The target is an Ltp family lipoprotein from the Terrabacteria group, possibly one domain of it: MKKGLKVFLTAAIVLSAVACSTTSDEETKTKETKEKIVETKEDTSVPKEYRNALHKAENYSKMMHMSKQRIYDQLTSEYGEKFTPEEAQYAIDNIKGDYLEAALKSAKNYQETMSMSKDAIYDQLTSEYGEKFTAEEAQYAIDNLDE

The starting binder is a 70-residue minibinder: SDEEKRKKKTRKQIKHLPPSVELKVKRFIELIKNADDDDDDVSKEEIMEMMVNYLNDQEANYEFLLKKLQ

Co-folded model of the target and the binder:
């Protein structure tokens, strides 16, 4: 009962916010921002596809704890998100994430849910067919795992 | 013939999810279950789309890899 009501109100609020963002003010500011060149993080002078790629990249980073390389590959894959290399590069250059922490969270999940050894986790973190973290990120994760 | 046998092996391996895929699927399911709150940044529908795109990419990668190993 309360859950159904809460979901309904949440959906209405989201729709209102999206409608407000897409109607007028943001596009007007986009024109002014183009004259001002680069402003900050979500600069509306940046083409929409680049901003969409960044949005997706942040979701993969924040929610899925994916590595920089794995996010790039997911963004550019013709079976994945299908962004261009330039759009994906912009996205991974602008993510506000901590890949050391992402590697640690991934390592903890492997250890806790799959009972994997540290050596197996390191291999899984760095594998081209696994998580694709750098050796430094994987080593940080292994060094900070619970004993 | 050989190609058909490789495709059958590929489907068997996909059904026995690799560790990385299994972990990501569990994570996606958790996110979908929690999407009924005021979401910070992502709708349930976007999470489901991300999951589908992730799985499609993983399946293609494994098929490509198995072809190179023959």
């Amino acid at each position: 009962m309360k859950k159904g009501l809460k979901v309904f109100l949440t959906a209405a609020i989201v729709l209102s916010a999206v409608a407000c963002s897409t109607t007028s003010d943001e596009e007007t500011k986009t024109k002014e921002t183009k004259e001002k060149i680069v402003e900050t993080k979500e600069d509306t002078s940046v083409p929409k596809e680049y901003r969409n790629a960044l949005h997706k990249a942040e979701n993969y980073s924040k929610m899925m704890h994916m590595s920089k390389q794995r996010i790039y590959d997911q963004l550019t894959s013709e079976y994945g998100e299908k962004f261009t290399p330039e759009e994906a590069q912009y996205a991974i250059d602008n993510i506000k994430g901590d890949y050391l922490e992402a590697a640690l969270k991934s390592a903890k999940n492997y250890q806790e849910t799959m009972s994997m050894s540290k050596d197996a986790i390191y291999d899984q973190l760095t594998s081209e067919y696994g998580e694709k973290f750098t050796a430094e990120e994987a080593q940080y994760a292994i060094d900070n795992l619970d004993e | 013939s050989d190609e058909e046998k490789r495709k059958k092996k590929t489907r068997k391996q996909i059904k026995h999810l690799p560790p990385s895929v299994e972990l990501k699927v569990k994570r996606f399911i958790e996110l979908i279950k929690n999407a009924d709150d005021d979401d910070d940044d992502v709708s349930k529908e976007e999470i489901m789309e991300m999951m589908v795109n992730y799985l499609n990419d993983q399946e293609a990668n494994y098929e490509f890899l198995l072809k190179k190993l023959q």

The binder meets the site with two helices. Helix 1 lies against target M63, M64, Y110 and M114, while helix 2 runs past target N59, Y60, Q74 and Y79. Every structure and binding effect described here is a computational prediction, with nothing measured. Each candidate is compared with the parent, the best design up to that point.

## Positions 41 and 57

What happens when the starting binder takes D41E/D57V? The candidate ranks better and becomes the parent. In helix 2, D57 hydrogen-bonds to target S77, whereas valine packs against target Q74, S77 and Y79 in a shifted pose. A small nonpolar group plausibly suits this spot better than a charge. Loop residue 41 has no lasting target contact in either form, though the pair cannot be separated.

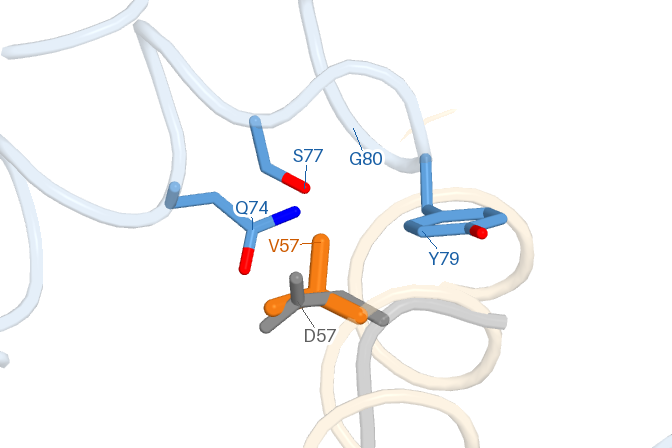
D57V near target Q74, S77 and Y79, with the old binder laid onto the new pose, the old side chain gray, the new one orange and target residues blue. In every panel, a dashed line is a polar contact in that particular model; a bond that most other predictions lack is treated as absent in the text.

## Positions 14 and 23

How does I14L/L23F fare in helix 1? It is inferior by the score, and the parent stays. L14 only grazes target L15. Phenylalanine at 23 keeps leucine's contacts with target N109 and Y110 and adds T113 and M114. But the pose moves, separating binder P19 from target Q124 and binder S20 from target G130. The ring may be too bulky here.

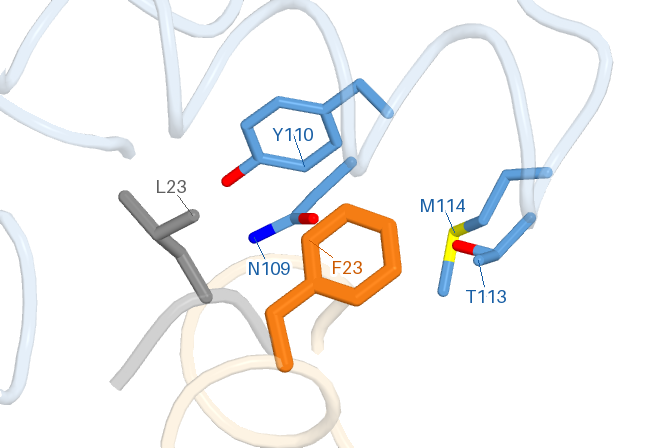
L23F among target N109, Y110, T113 and M114, with the old binder laid onto the new pose.

## Positions 26, 27 and 50

What should we expect of K26N/R27I/M50L? It ranks far worse and is dropped. Binder R27 hydrogen-bonds to the backbone of target M63 and leans on M64. Isoleucine cannot make that bond, and in the shifted pose it sits by target N109, Y110, T113 and M114. N26 meets target M114, while L50 keeps methionine's partners and adds target M64. Losing the arginine is a likely cause, but it is not isolated.

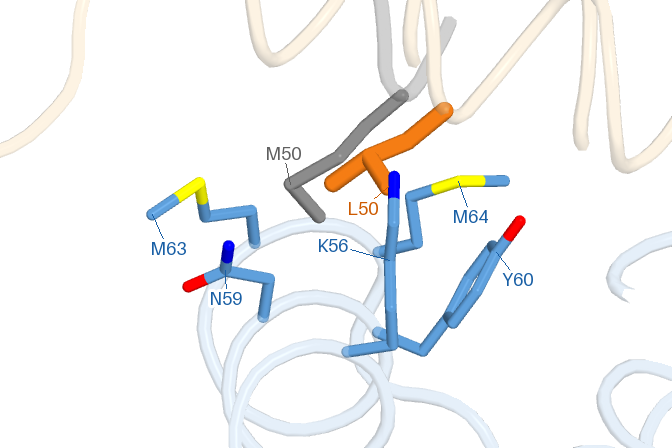
M50L beside target N59, Y60, M63 and M64.

## Position 48

Does M48L make a difference? It ranks about level with the parent, which is kept. This helix 2 methionine has no steady target partner, and leucine merely brushes target V18. Although the pose shifts, the swap offers little new packing.

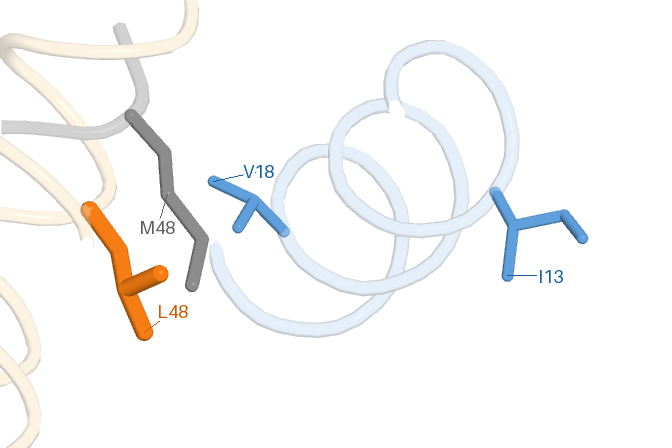
M48L near target I13 and V18.

## Position 19

What about P19A, in helix 1? This mutation is computed to be strongly favorable and is carried forward. Proline rests on target M114 and Q124, while alanine only skims these and Y110. The gains lie elsewhere: as the pose shifts, binder Q13 reaches target Y129, and binder H16 packs on target D123 and forms a backbone hydrogen bond with Q124. Proline restricts the backbone and lacks an amide hydrogen, so replacing it may let this stretch settle against the target.

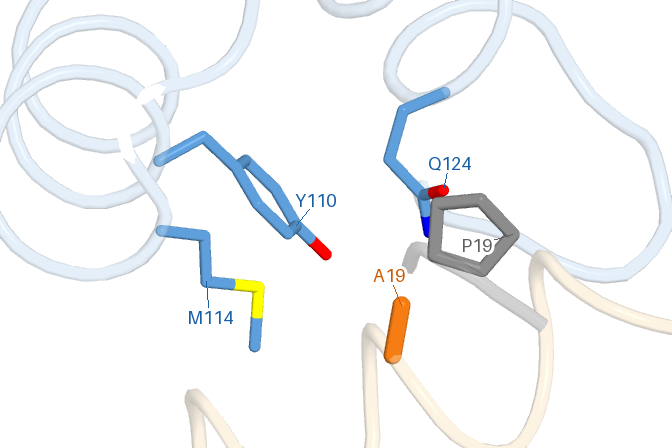
P19A beside target Y110, M114 and Q124.

## Position 28

What does one added hydroxyl do, in F28Y? It is expected to hurt badly, so phenylalanine stays. Binder F28 lies on target M64, but the tyrosine lies on target L15 in an altered pose. New contacts appear elsewhere, while those that binder Q13 and H16 just gained disappear. Perhaps the nonpolar space by the methionine accommodates a hydroxyl poorly.

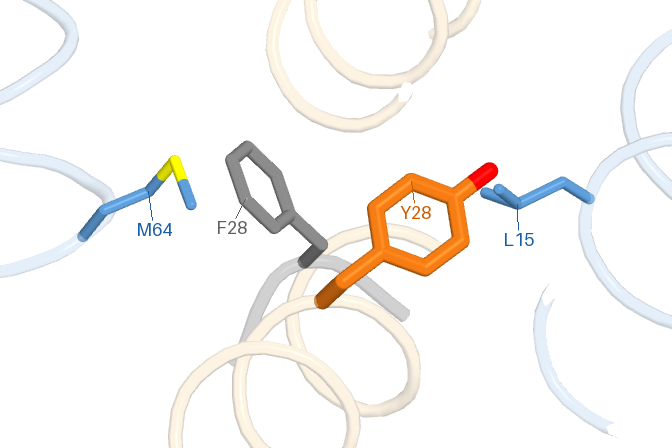
F28Y with target L15 and M64.

## Positions 19, 48 and 49

Where does A19P/M48I/E49D land? It is far inferior by the score and is discarded. Proline again packs on target M114 and Q124, the pose shifts, and binder Q13 and H16 lose their contacts. This mirrors P19A and makes proline the main suspect. The others may contribute: I48 trades packing on target S16 and A19 for faint contact with V14 and V18, and D49 forms a salt bridge with target K56 but approaches the like charge of target E81.

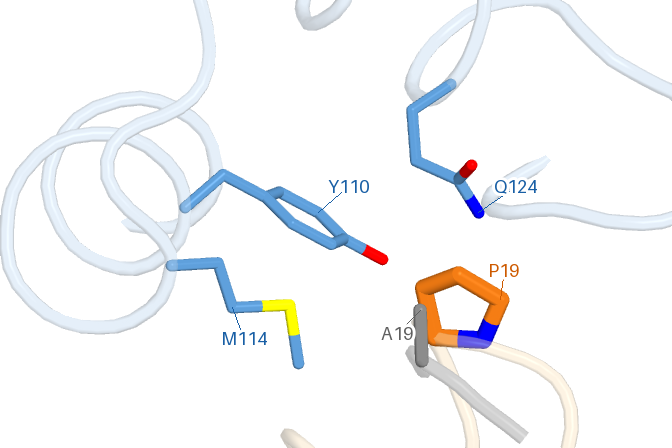
A19P beside target Y110, M114 and Q124.

## Position 23

How does L23V do by itself? The score is essentially unchanged, and leucine remains. Valine touches target T113 and M114 as well as leucine's partners, N109 and Y110, and binder S20 gains a hydrogen bond to target Y110. Phenylalanine reaches the same residues, so a longer list of neighbors need not mean a better design.

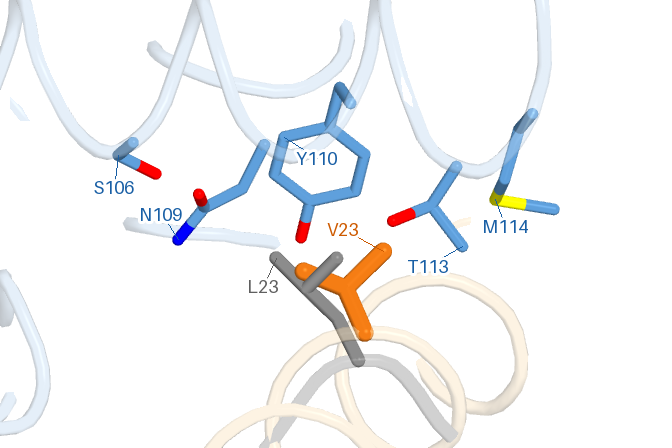
L23V among target N109, Y110, T113 and M114.

## Positions 28 and 57

And F28V/V57H? The pair ranks worse and is set aside. Like tyrosine, valine at 28 lies on target L15 instead of M64, and binder K24 and R27 lose hold of that methionine too. H57 hydrogen-bonds to target S77 and packs on D73 and Q74, but gives up Y79. Either mutation could be responsible, though both replacements for F28 suggest that its contact with target M64 matters.

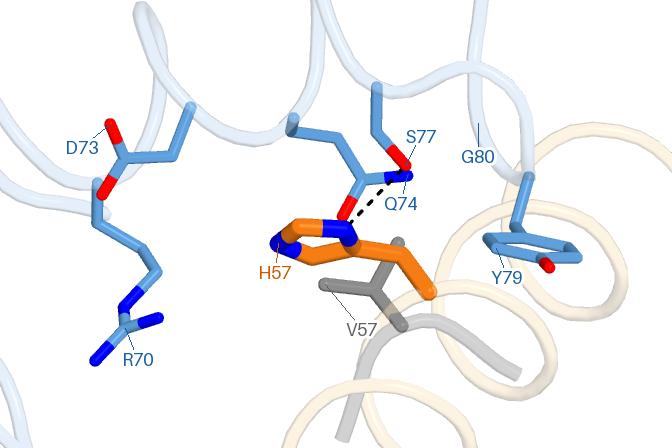
V57H near target D73, Q74, S77 and Y79.

## Position 29

What follows from I29Q, in helix 1? It is computed to be very unfavorable and is not kept. Isoleucine packs against target L15, whereas glutamine finds no steady partner. Binder Q13 and H16 also lose their contacts with target Y129, D123 and Q124. A nonpolar side chain here may help position the whole helix.

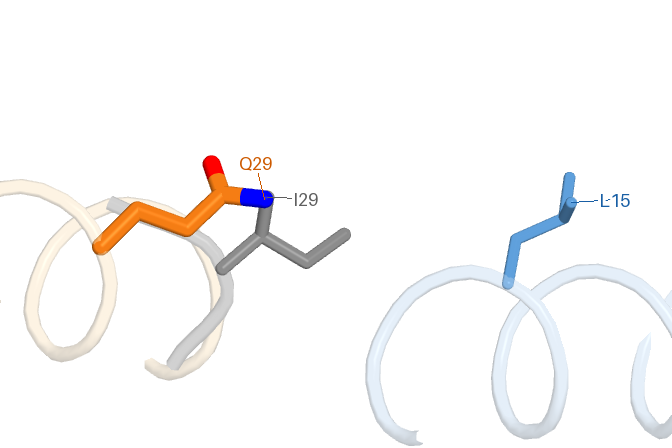
I29Q with target L15.

## Position 22

Does E22D change the picture? Its computed effect is about neutral, leaving the parent in place. Glutamate touches target F8 and M114, and the shorter aspartate keeps only M114. Binder V25 picks up target F8, which may offset the loss.

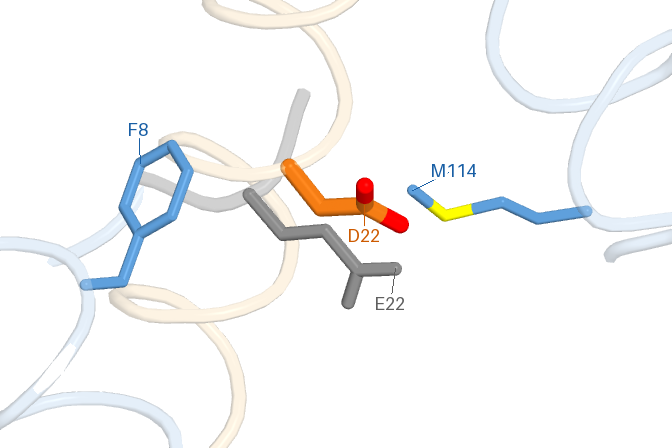
E22D near target F8 and M114.

## Positions 18, 23 and 36

What comes of P18L/L23V/D36E? It is superior by the score and takes over as parent. V23 again adds target T113 and M114, while neither position 18 in helix 1 nor position 36 in the loop steadily touches the target, before or after. Binder N61 gains target Y129, and binder H16 loses target D123. Since L23V alone is neutral, the other mutations or the combination probably matter. Removing another proline might help the helix, but the contacts do not explain the gain.

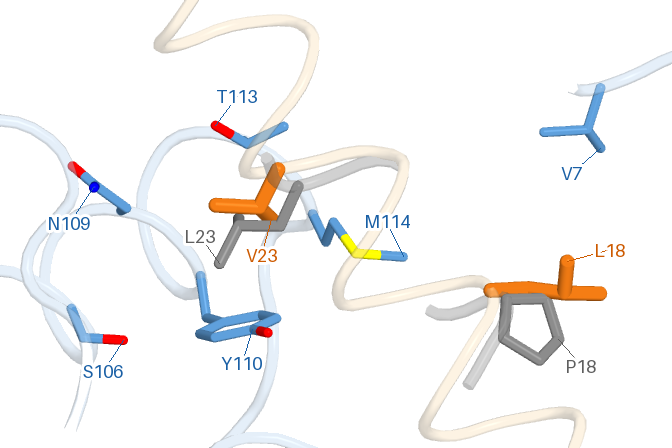
L23V and P18L, shown with target N109, Y110, T113 and M114.

## Positions 13 and 59

How does Q13K/E59D compare? It ranks much the same, and neither mutation is adopted. Binder K13 keeps target Y129 and adds a salt bridge to target E128, while binder K12 pairs with target D123. In helix 2, D59 gives up glutamate's packing on target F8 and only grazes L5 and K6. Gains and losses may cancel, or the salt bridges may be worth little in competition with water.

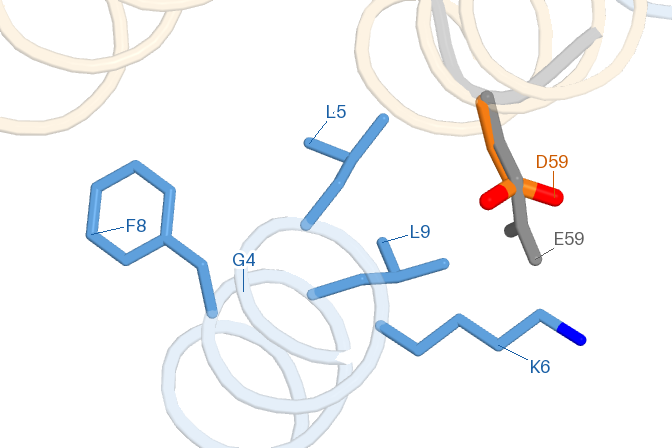
E59D near target L5, K6 and F8.

## Positions 40, 42 and 57

What is the effect of D40S/V42T/V57T? The score hardly moves, so the parent stands. Loop residue 40 stays clear of the target, and T42 packs on target M63 as valine does. T57 loses target Y79 but hydrogen-bonds to Q74, S77 and the G80 backbone. Threonine has nearly valine's shape, and its polar contacts may replace the lost packing.

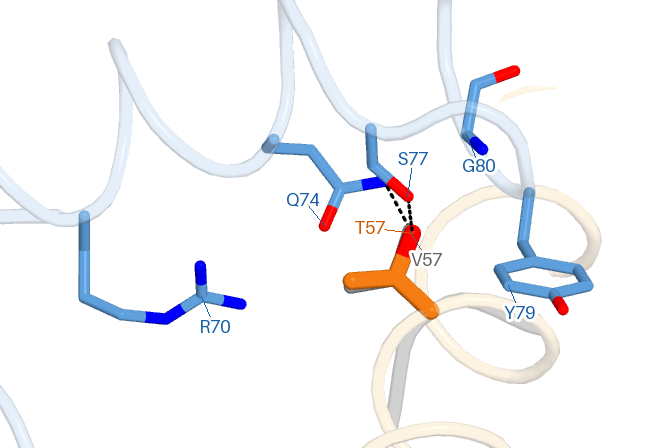
V57T near target Q74, S77, Y79 and G80.

## Positions 41 and 62

Does E41V/Y62R matter? It is expected neither to help nor to hurt, and is not retained. Binder E41 and Y62 make only glancing contact with target K36 and G4 respectively, and their replacements have no steady partners. Binder L17 also stops packing on target Y129, without evident cost. Both mutated positions seem peripheral.

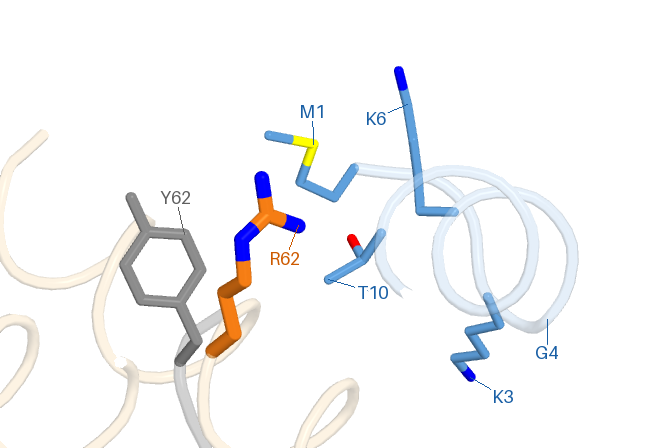
Y62R near target M1, K3 and G4.

## Positions 17 and 61

Where does L17K/N61Q stand? It roughly ties with the parent, which remains. Binder K17 preserves both the packing and the backbone-to-backbone hydrogen bond with target Y129, but brings a positive charge near target R70. Q61 has a lighter touch on that tyrosine than asparagine has. New hydrogen bonds, from binder H16 to target D123 and binder S20 to target R70, may compensate.

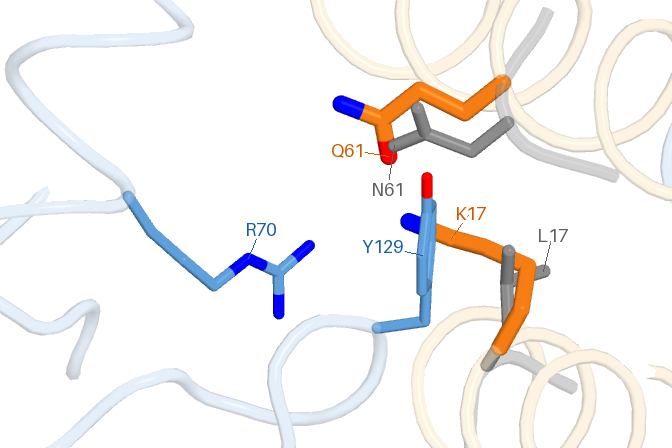
L17K and N61Q near target R70 and Y129.

## Position 56

What does N56Q bring to helix 2? The computed change is negligible, and asparagine stays. Both amides pack on target Y79, and the longer glutamine also hydrogen-bonds to its backbone. That bond may simply replace one made with water.

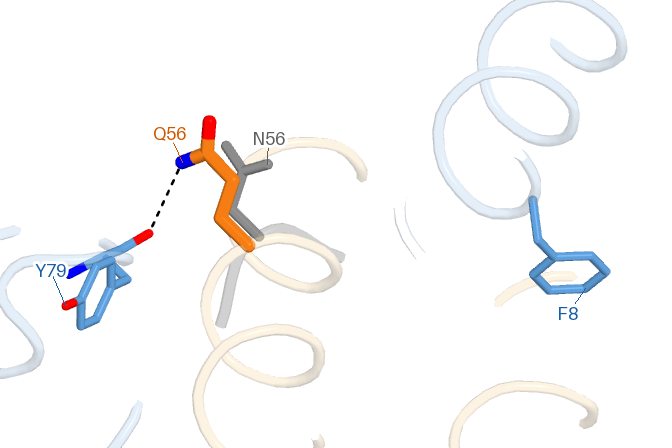
N56Q with target F8 and Y79.

## The overall best design

The best design carries P18L/P19A/L23V/D36E/D41E/D57V. It ranks far better than the start, and its interface is predicted with confidence.

Its sequence is: SDEEKRKKKTRKQIKHLLASVEVKVKRFIELIKNAEDDDDEVSKEEIMEMMVNYLNVQEANYEFLLKKLQ

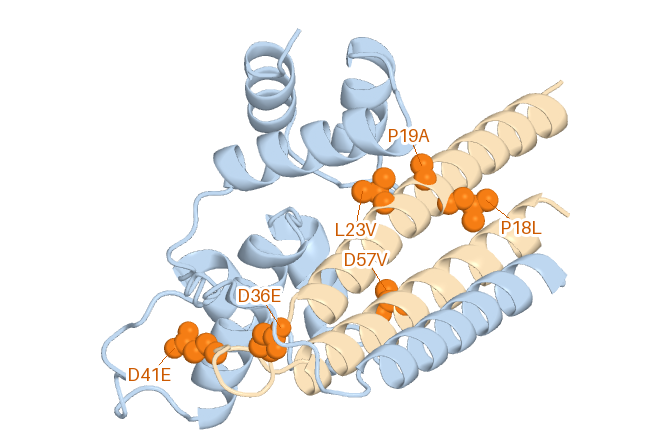
The final complex, with the target pale blue, the binder pale orange and the side chains that differ from the start as orange spheres.

## What this target wants

In helix 1, the predictions favor alanine over proline at binder position 19, with binder Q13, H16 and L17 lying along target Q124, S127 and Y129. At binder 23, leucine or valine suits the patch around target Y110. They favor binder F28 on target M64 and the nonpolar I29. Binder K24 and R27 hydrogen-bond to the target backbone at M64 and M63, although neither is tested alone.

In helix 2, they favor a compact, uncharged residue at binder 57, valine or threonine, beside target Q74 and S77. Binder M50 provides nonpolar packing on target Y60 and M63, and binder N53 provides hydrogen bonds to target Q74 and E81, though neither role is isolated by a mutation.

The clearest things to avoid are proline at binder 19, tyrosine at 28 and glutamine at 29. Phenylalanine at 23, isoleucine at 27, valine at 28 and histidine at 57 are also suspect, but appear only in combinations. Extra salt bridges and hydrogen bonds around the edge bring little predicted gain, while the large computed losses all come with a change in how helix 1 meets the target.